A Minibinder Against a Tail Assembly Chaperone

The target was a tail assembly chaperone, or possibly one domain of it.

Target sequence: MADLSQLKPAEIILKIKHPATGRLTGVTVTIMSMFDERMKSFVRQIQDQRLRLEARGKHFKSEEIEDNGIELAFRAMTDWHWGTDEDGEEATFKGKKPEFDKATVKQVLTELPWFKNQIDVAISEEKDFFQR

The starting minibinder, 72 residues long: SRLNDAQPKEVREIQREFLKAARNNDKEGQEAALGKFQALLKSLGVEFKLEGNPMFDFKMILFEIKERFVDN

The two are predicted to dock like this:
């Protein structure tokens, strides 16, 4: 099937909310769907490894599940912006506005599981994906 | 093979159920939704074994559905 949606930006801007209050933190993340063509080879790699392990009566270790989850979330992100919250306070990580690079993004995803959860939910919200 | 006419709606409803539970940090709700996905795949002849991490399992089971039953 030719998916003409590939001719427009297939990315959305996710506004990160405070986990306790639901108010906007001032952080936005540009993300793609986990079903985006750019994501498929990595997700297939995980599934192929799962099946090879299962064929040998084995499972992913908990550490491998966590590492794969962080990598998948990172690969779905293309940018972020650390602005100001609803009260005018600057959004920071460890006192700074973090750079968008692999090590830093993975550190945020690891240390802030509530942040990662919002990304995991958003990349999984593929509406009407069975109608394409 | 492909999903029958009612199953795309069923998949979307279960997906919505899981994501609502995930947004609310409701692990029991996430696990309930995964059980429904598992049952749907079983009815289609596919055994899908959960790893025990609900968000990881959800992403993998959705990918399985798309790979097997949506694209030609």
């Amino acid at each position: 099937m030719a998916d003409l949606s590939q001719l427009k930006p297939a990315e959305i801007i996710l506004k990160i909310k405070h986990p306790a209050t639901g108010r906007l933190t001032g952080v936005t993340v540009t993300i793609m769907s986990m079903f985006d063509e750019r994501m498929k080879s990595f997700v297939r790699q995980i599934q192929d490894q799962r099946l090879r392990l299962e064929a040998r009566g084995k499972h992913f270790k908990s550490e491998e599940i966590e590492d794969n989850g962080i990598e998948l979330a990172f690969r779905a992100m293309t940018d972020w912006h650390w602005g100001t919250d609803e009260d005018g306070e600057e959004a920071t990580f460890k006192g700074k506005k973090p750079e968008f690079d692999k090590a830093t993004v993975k550190q945020v995803l690891t240390e802030l599981p509530w942040f990662k959860n919002q990304i995991d939910v958003a990349i999984s919200e593929e509406k009407d994906f069975f109608q394409r | 093979s492909r999903l029958n006419d009612a199953q795309p709606k069923e998949v979307r409803e279960i997906q919505r159920e899981f994501l609502k539970a995930a947004r609310n940090n409701d692990k029991e709700g996430q696990e309930a939704a995964l059980g429904k996905f598992q049952a749907l795949l079983k009815s289609l002849g596919v055994e899908f074994k959960l790893e025990g991490n609900p968000m990881f399992d959800f992403k993998m089971i959705l990918f399985e559905i798309k790979e097997r039953f949506v694209d030609n």

The site was largely helical, with adjoining loops. It mixed hydrophobic target residues such as Met34, Val43 and Ile46 with charged ones such as Arg44, Asp120 and Glu125, and the binder met it with helix 1, helix 3 and a loop. All structures and outcomes were computed predictions, not measurements. Each round made one or two swaps in the parent sequence, the best design up to that point.

1. Helix 3 received histidine in place of Lys59 and leucine in place of Met60. The lysine had touched target Met34 and Leu72 and paired with Asp120, close to the like charge of Lys116; the methionine had touched target Ile46 and Gln47. In the predictions, the pair appeared to boost binding, and both swaps were carried forward. The leucine preserved the methionine's contacts, while the histidine stayed against Met34 and Leu72 and traded the salt bridge for packing against Asp120 and a hydrogen bond to its backbone. Relief of charge repulsion may have contributed.

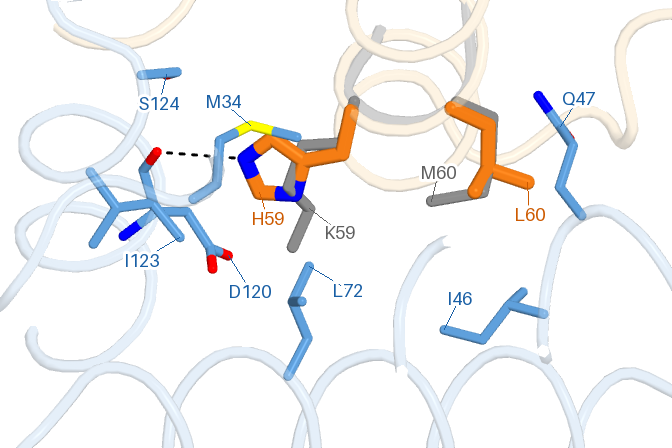
Histidine in place of Lys59 and leucine in place of Met60, old side chains gray and new orange, with target residues including Met34, Ile46 and Asp120 in blue. Here and below, any dashes link polar atoms that lie close in one sampled model; the description keeps to bonds found in a majority of the models.

2. Valine went in place of Glu64, a helix 3 residue hydrogen-bonded to target Gln47. Against the target, this form was predicted to perform better than the parent sequence, which it replaced. The valine and binder Phe63 both settled against Gln47, and binder Val70 reached target Phe129, although binder Leu60 lost its backbone bond to Gln47. Packing around this glutamine seemed to be worth more than hydrogen bonding to it.

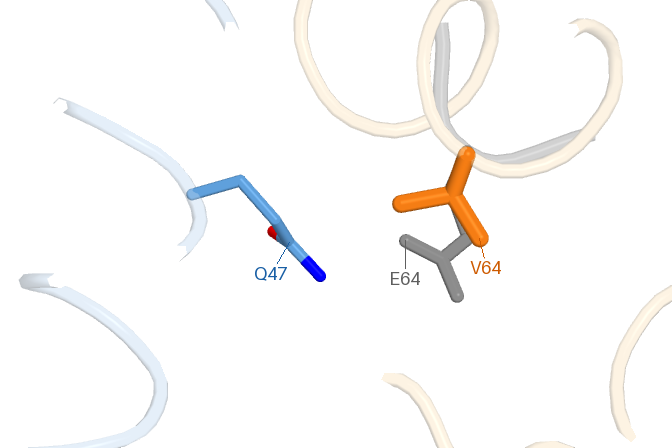
Valine in place of Glu64, beside target Gln47.

3. Helix 3 took glutamine in place of Ile65, which had rested on target Phe129. Modelling suggested that this rendered the binder less potent than the parent sequence. The glutamine found no lasting partner, and binder Pro8 and Val11 lost their contacts with the target's Phe129 and Phe130 pair. Despite new polar bonds elsewhere, an amide was probably a poor neighbour for those rings.

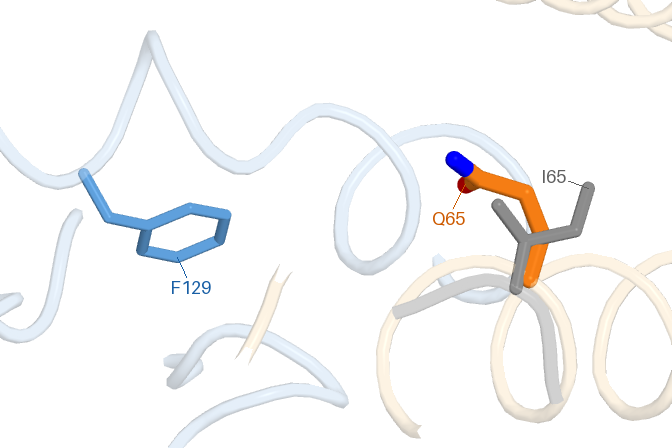
Glutamine in place of binder Ile65, beside target Phe129.

4. This round put methionine in place of Leu19, which lay against target Val121 and Glu125, and asparagine in place of His59, which sat among target Met34, Leu72, Asp120 and Ile123. The pair appeared to impair predicted binding severely. No reliable bound arrangement emerged, so contacts could not explain the loss or assign it to either swap.

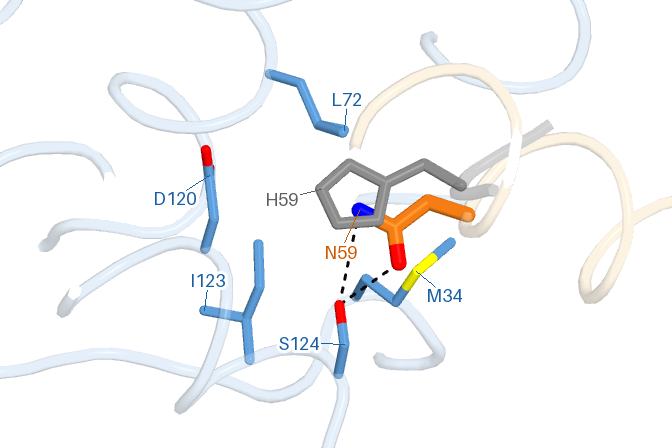
Asparagine in place of binder His59, with target Met34, Leu72, Asp120 and Ile123.

5. Helix 3 received valine in place of Phe63 and proline in place of Val70. The phenylalanine had covered target Val43, Arg44 and Gln47, and Val70 had touched target Phe129 and Phe130. In silico, affinity declined sharply relative to the parent sequence. The new valine reached only Val43, and the proline made no stable contact. Lost bulk, proline's tendency to disrupt helices, or both could have been responsible.

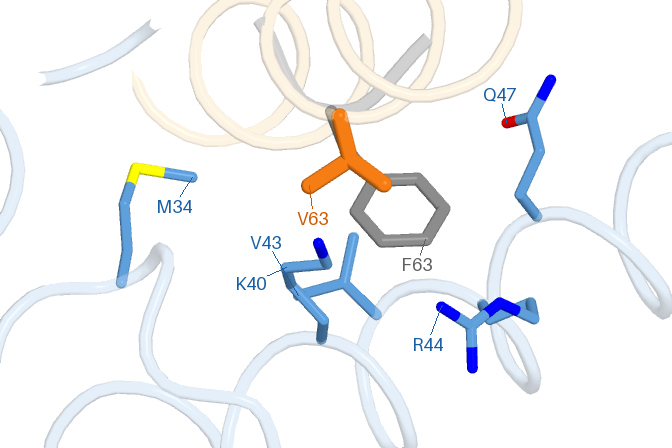
Valine in place of Phe63, with target Val43, Arg44 and Gln47.

6. Glutamate went in place of Gln15 on helix 1, and lysine in place of Glu67 on helix 3. The glutamine had hydrogen-bonded to the target backbone at Ser124 and Glu125, while Glu67 had paired with target Arg44. As computed, the swaps appeared to compromise binding greatly. Glu15 only grazed its partners, and Lys67 held none. Both were plausible culprits, since a carboxylate cannot donate hydrogen bonds as an amide does, and lysine repels arginine.

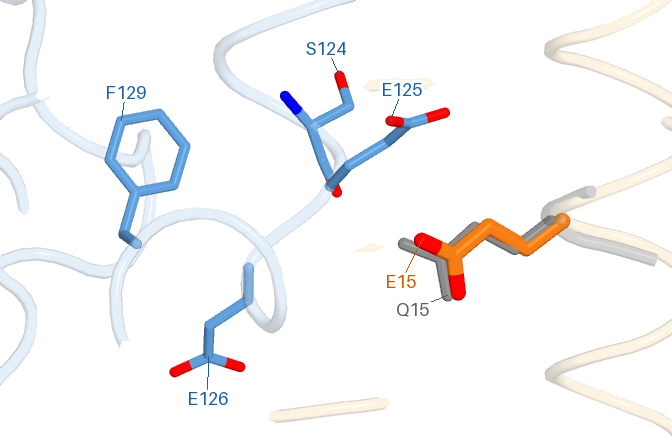
Glutamate in place of Gln15, with target Ser124, Glu125 and Glu126.

7. The binder took glutamate in place of Phe48, a loop residue lying on target Arg50, and tyrosine in place of Phe63, the ring over target Val43, Arg44 and Gln47. This form was predicted to perform far worse than the parent sequence. The glutamate made a salt bridge with Arg50, and the tyrosine hydrogen-bonded to Arg44 and exchanged Gln47 for target Lys40. These polar bonds apparently did not repay the altered packing and the contacts that helix 1 lost with target Glu126 and Phe129.

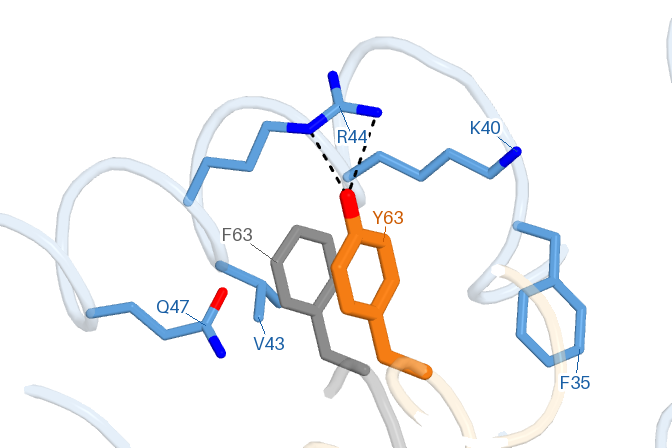
Tyrosine in place of Phe63, with target Lys40, Val43, Arg44 and Gln47.

8. Helix 1 received isoleucine in place of Val11, which touched target Phe129 and Phe130. The binder was expected to be about as potent as the parent sequence, which was retained. Isoleucine met the same two rings, so its extra carbon seemed to add little.

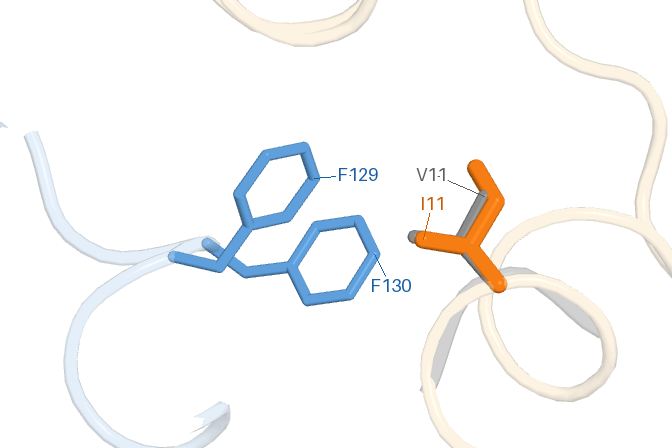
Isoleucine in place of Val11, with target Phe129 and Phe130.

9. Methionine went in place of Phe63, the binder residue spanning target Val43, Arg44 and Gln47. The swap appeared to have little effect on modelled binding and was not kept. Methionine gave up Arg44 but added target Met34, Ile46 and Leu72, suggesting that a long, flexible hydrophobic chain could stand in for the ring.

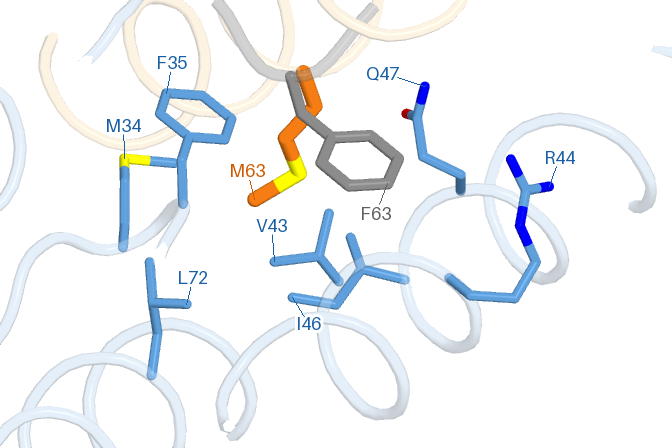
Methionine in place of Phe63, with target Met34, Val43, Ile46, Gln47 and Leu72.

10. Helix 3 took methionine in place of Leu60, which touched target Ile46, restoring the starting residue. In silico, affinity was on par with the parent sequence, and leucine stayed. Methionine also lay against Ile46. Their equivalence pointed to binder His59 as the likelier source of the first round's gain.

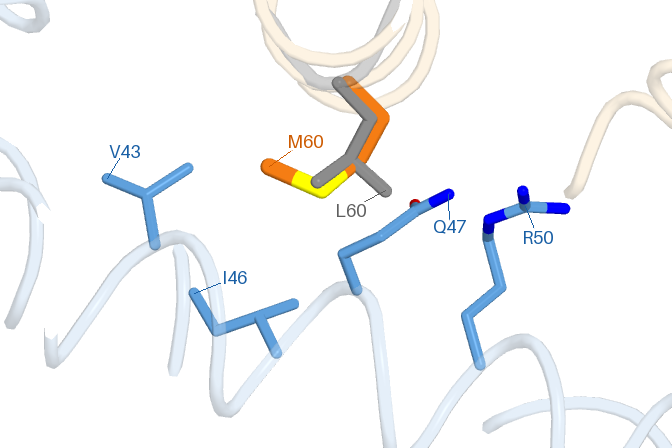
Methionine in place of Leu60, with target Val43, Ile46 and Gln47.

11. Lysine went in place of Arg12, a helix 1 residue resting on target Phe130. By prediction, the swap appeared neutral, and it was not adopted. Lysine kept Phe130 and also touched target Glu126, so either long, positive side chain seemed adequate.

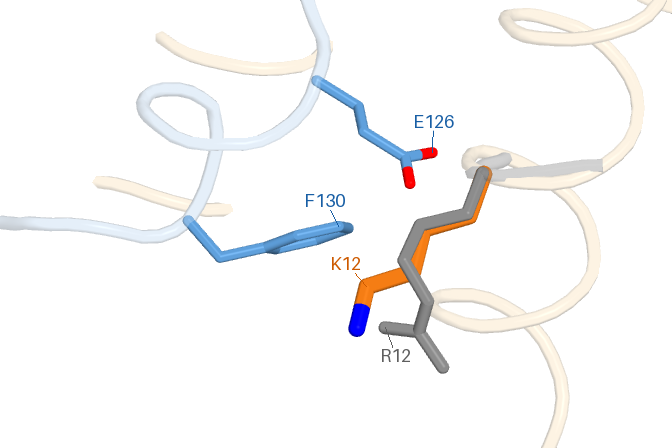
Lysine in place of Arg12, with target Glu126 and Phe130.

12. This round combined aspartate in place of Arg23 with methionine in place of Leu60. The arginine, on helix 1, had lain against target Val121 and paired with Glu125; the leucine had touched target Ile46. In the model, this form performed worse than the parent sequence. Methionine kept Ile46, but aspartate only brushed Val121. Because the methionine alone had been neutral, the loss probably came from replacing a salt bridge with a short acid near Glu125.

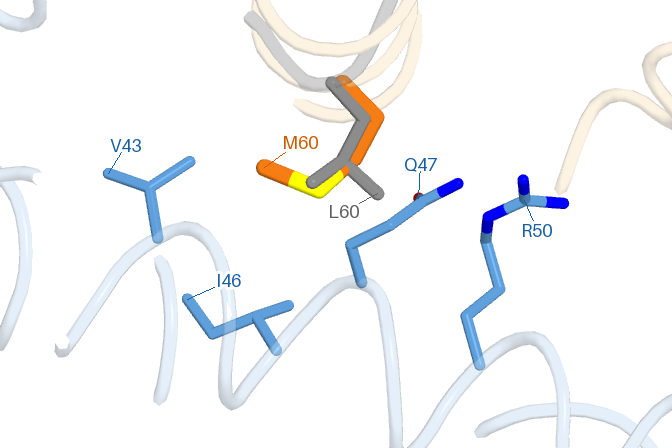
Methionine in place of Leu60, with target Ile46, Gln47 and Arg50.

13. Helix 1 received glutamate in place of Arg12, the neighbour of target Phe130, and histidine in place of Arg23, the partner of target Val121 and Glu125. Modelling suggested a less potent binder than the parent sequence. The glutamate hydrogen-bonded to target Gln131, the histidine had no persistent contact, and binder Arg16 lost its salt bridge with target Glu126. Removing positive charge beside this acidic stretch was a likely cause, though neither swap was tested alone.

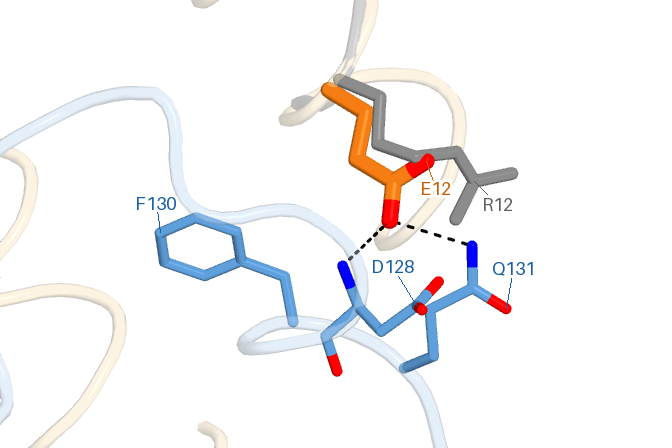
Glutamate in place of Arg12, with target Asp128, Phe130 and Gln131.

14. Isoleucine went in place of Val70, which met target Phe129 and Phe130 from the end of helix 3. The swap appeared to impair computed binding. Isoleucine held neither ring, and binder Pro8 and Val11 lost their contacts there too. The cluster may have lacked room for another carbon at this position.

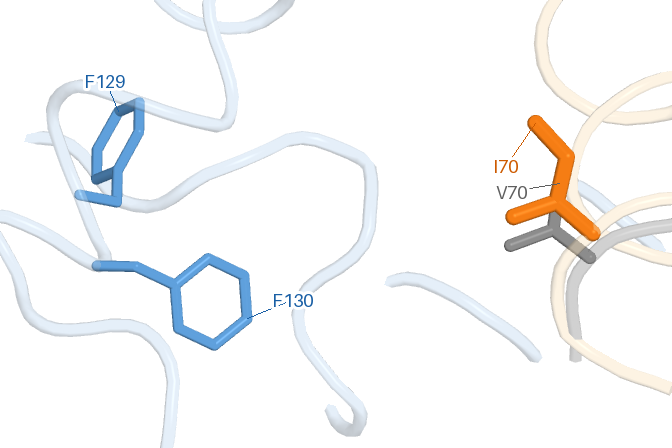
Isoleucine in place of Val70, with target Phe129 and Phe130.

15. The binder's loop took arginine in place of Glu47, which had only skimmed target Glu54, and glutamate in place of Phe48, which had lain on target Arg50. In silico, affinity declined relative to the parent sequence. The new arginine found no regular partner, while the new glutamate paired with Arg50. As in round 7, that salt bridge may have been worth less than a ring against the arginine, but the swap was never isolated.

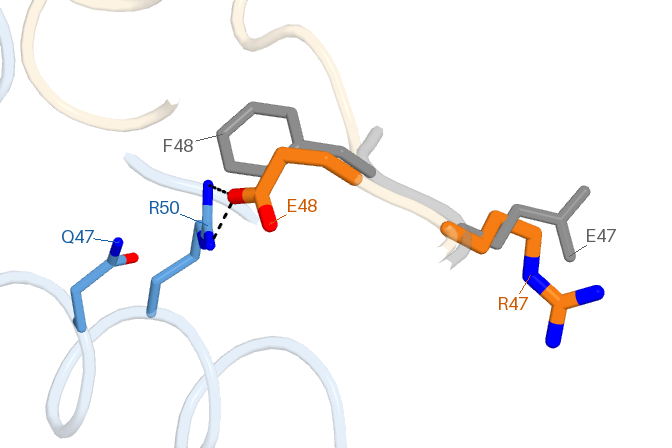
Arginine in place of Glu47 and glutamate in place of Phe48, with target Gln47 and Arg50.

16. Tyrosine went in place of Leu19 on helix 1, and asparagine in place of Glu51 in the loop. The leucine had touched target Val121 and Glu125; the glutamate had lain against target Phe60 and bonded to its backbone. As predicted, binding appeared compromised. Tyrosine kept both contacts and hydrogen-bonded to target Ser124, but binder Gln15 lost its own bond there, and the asparagine made only glancing contacts. Either competition for Ser124 or a loosened loop could have explained the result.

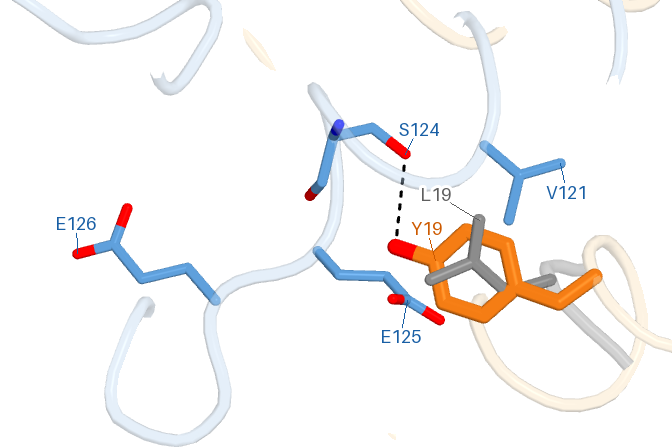
Tyrosine in place of Leu19, with target Val121, Ser124 and Glu125.

17. Helix 1 took leucine in place of Val11, which touched target Phe129 and Phe130. This form was predicted to perform on a par with the parent sequence and was not kept. Leucine retained only Phe130, and several nearby contacts shifted, suggesting that the position tolerated different aliphatic shapes.

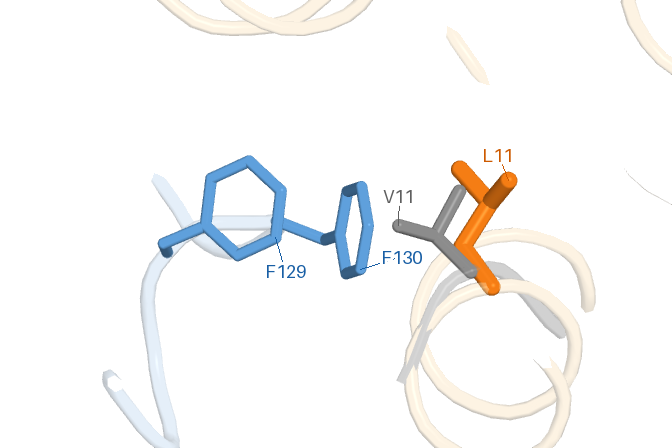
Leucine in place of Val11, with target Phe129 and Phe130.

The best design was the one from round 2, carrying His59, Leu60 and Val64. It was predicted to bind far better than the starting design, with a confidently modelled interface.

Final sequence: SRLNDAQPKEVREIQREFLKAARNNDKEGQEAALGKFQALLKSLGVEFKLEGNPMFDFHLILFVIKERFVDN

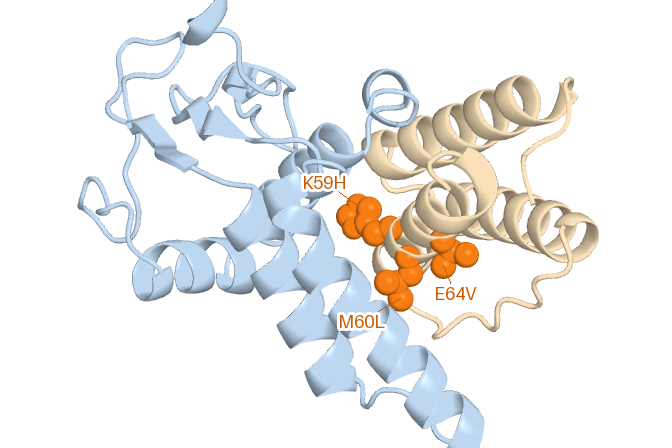
The whole final complex, target pale blue and binder pale orange, with side chains that differ from the start as orange spheres.

On binder helix 3, the predictions favored histidine at 59 beside target Asp120, leucine or methionine at 60 against target Ile46, phenylalanine or methionine at 63 over target Val43, and valine at 64 against target Gln47. Around target Phe129 and Phe130, they favored a hydrophobic cluster of binder Ile65, Val70 and an aliphatic residue at 11. Along the target's acidic stretch, they favored binder Arg23 and accepted arginine or lysine at 12. Paired swaps gave less certain support for keeping binder Gln15, Leu19, Phe48, Glu51 and Glu67. The predictions went against glutamine at 65 and isoleucine at 70, and against designs that removed positive charge from helix 1 or traded aromatic packing for new polar bonds.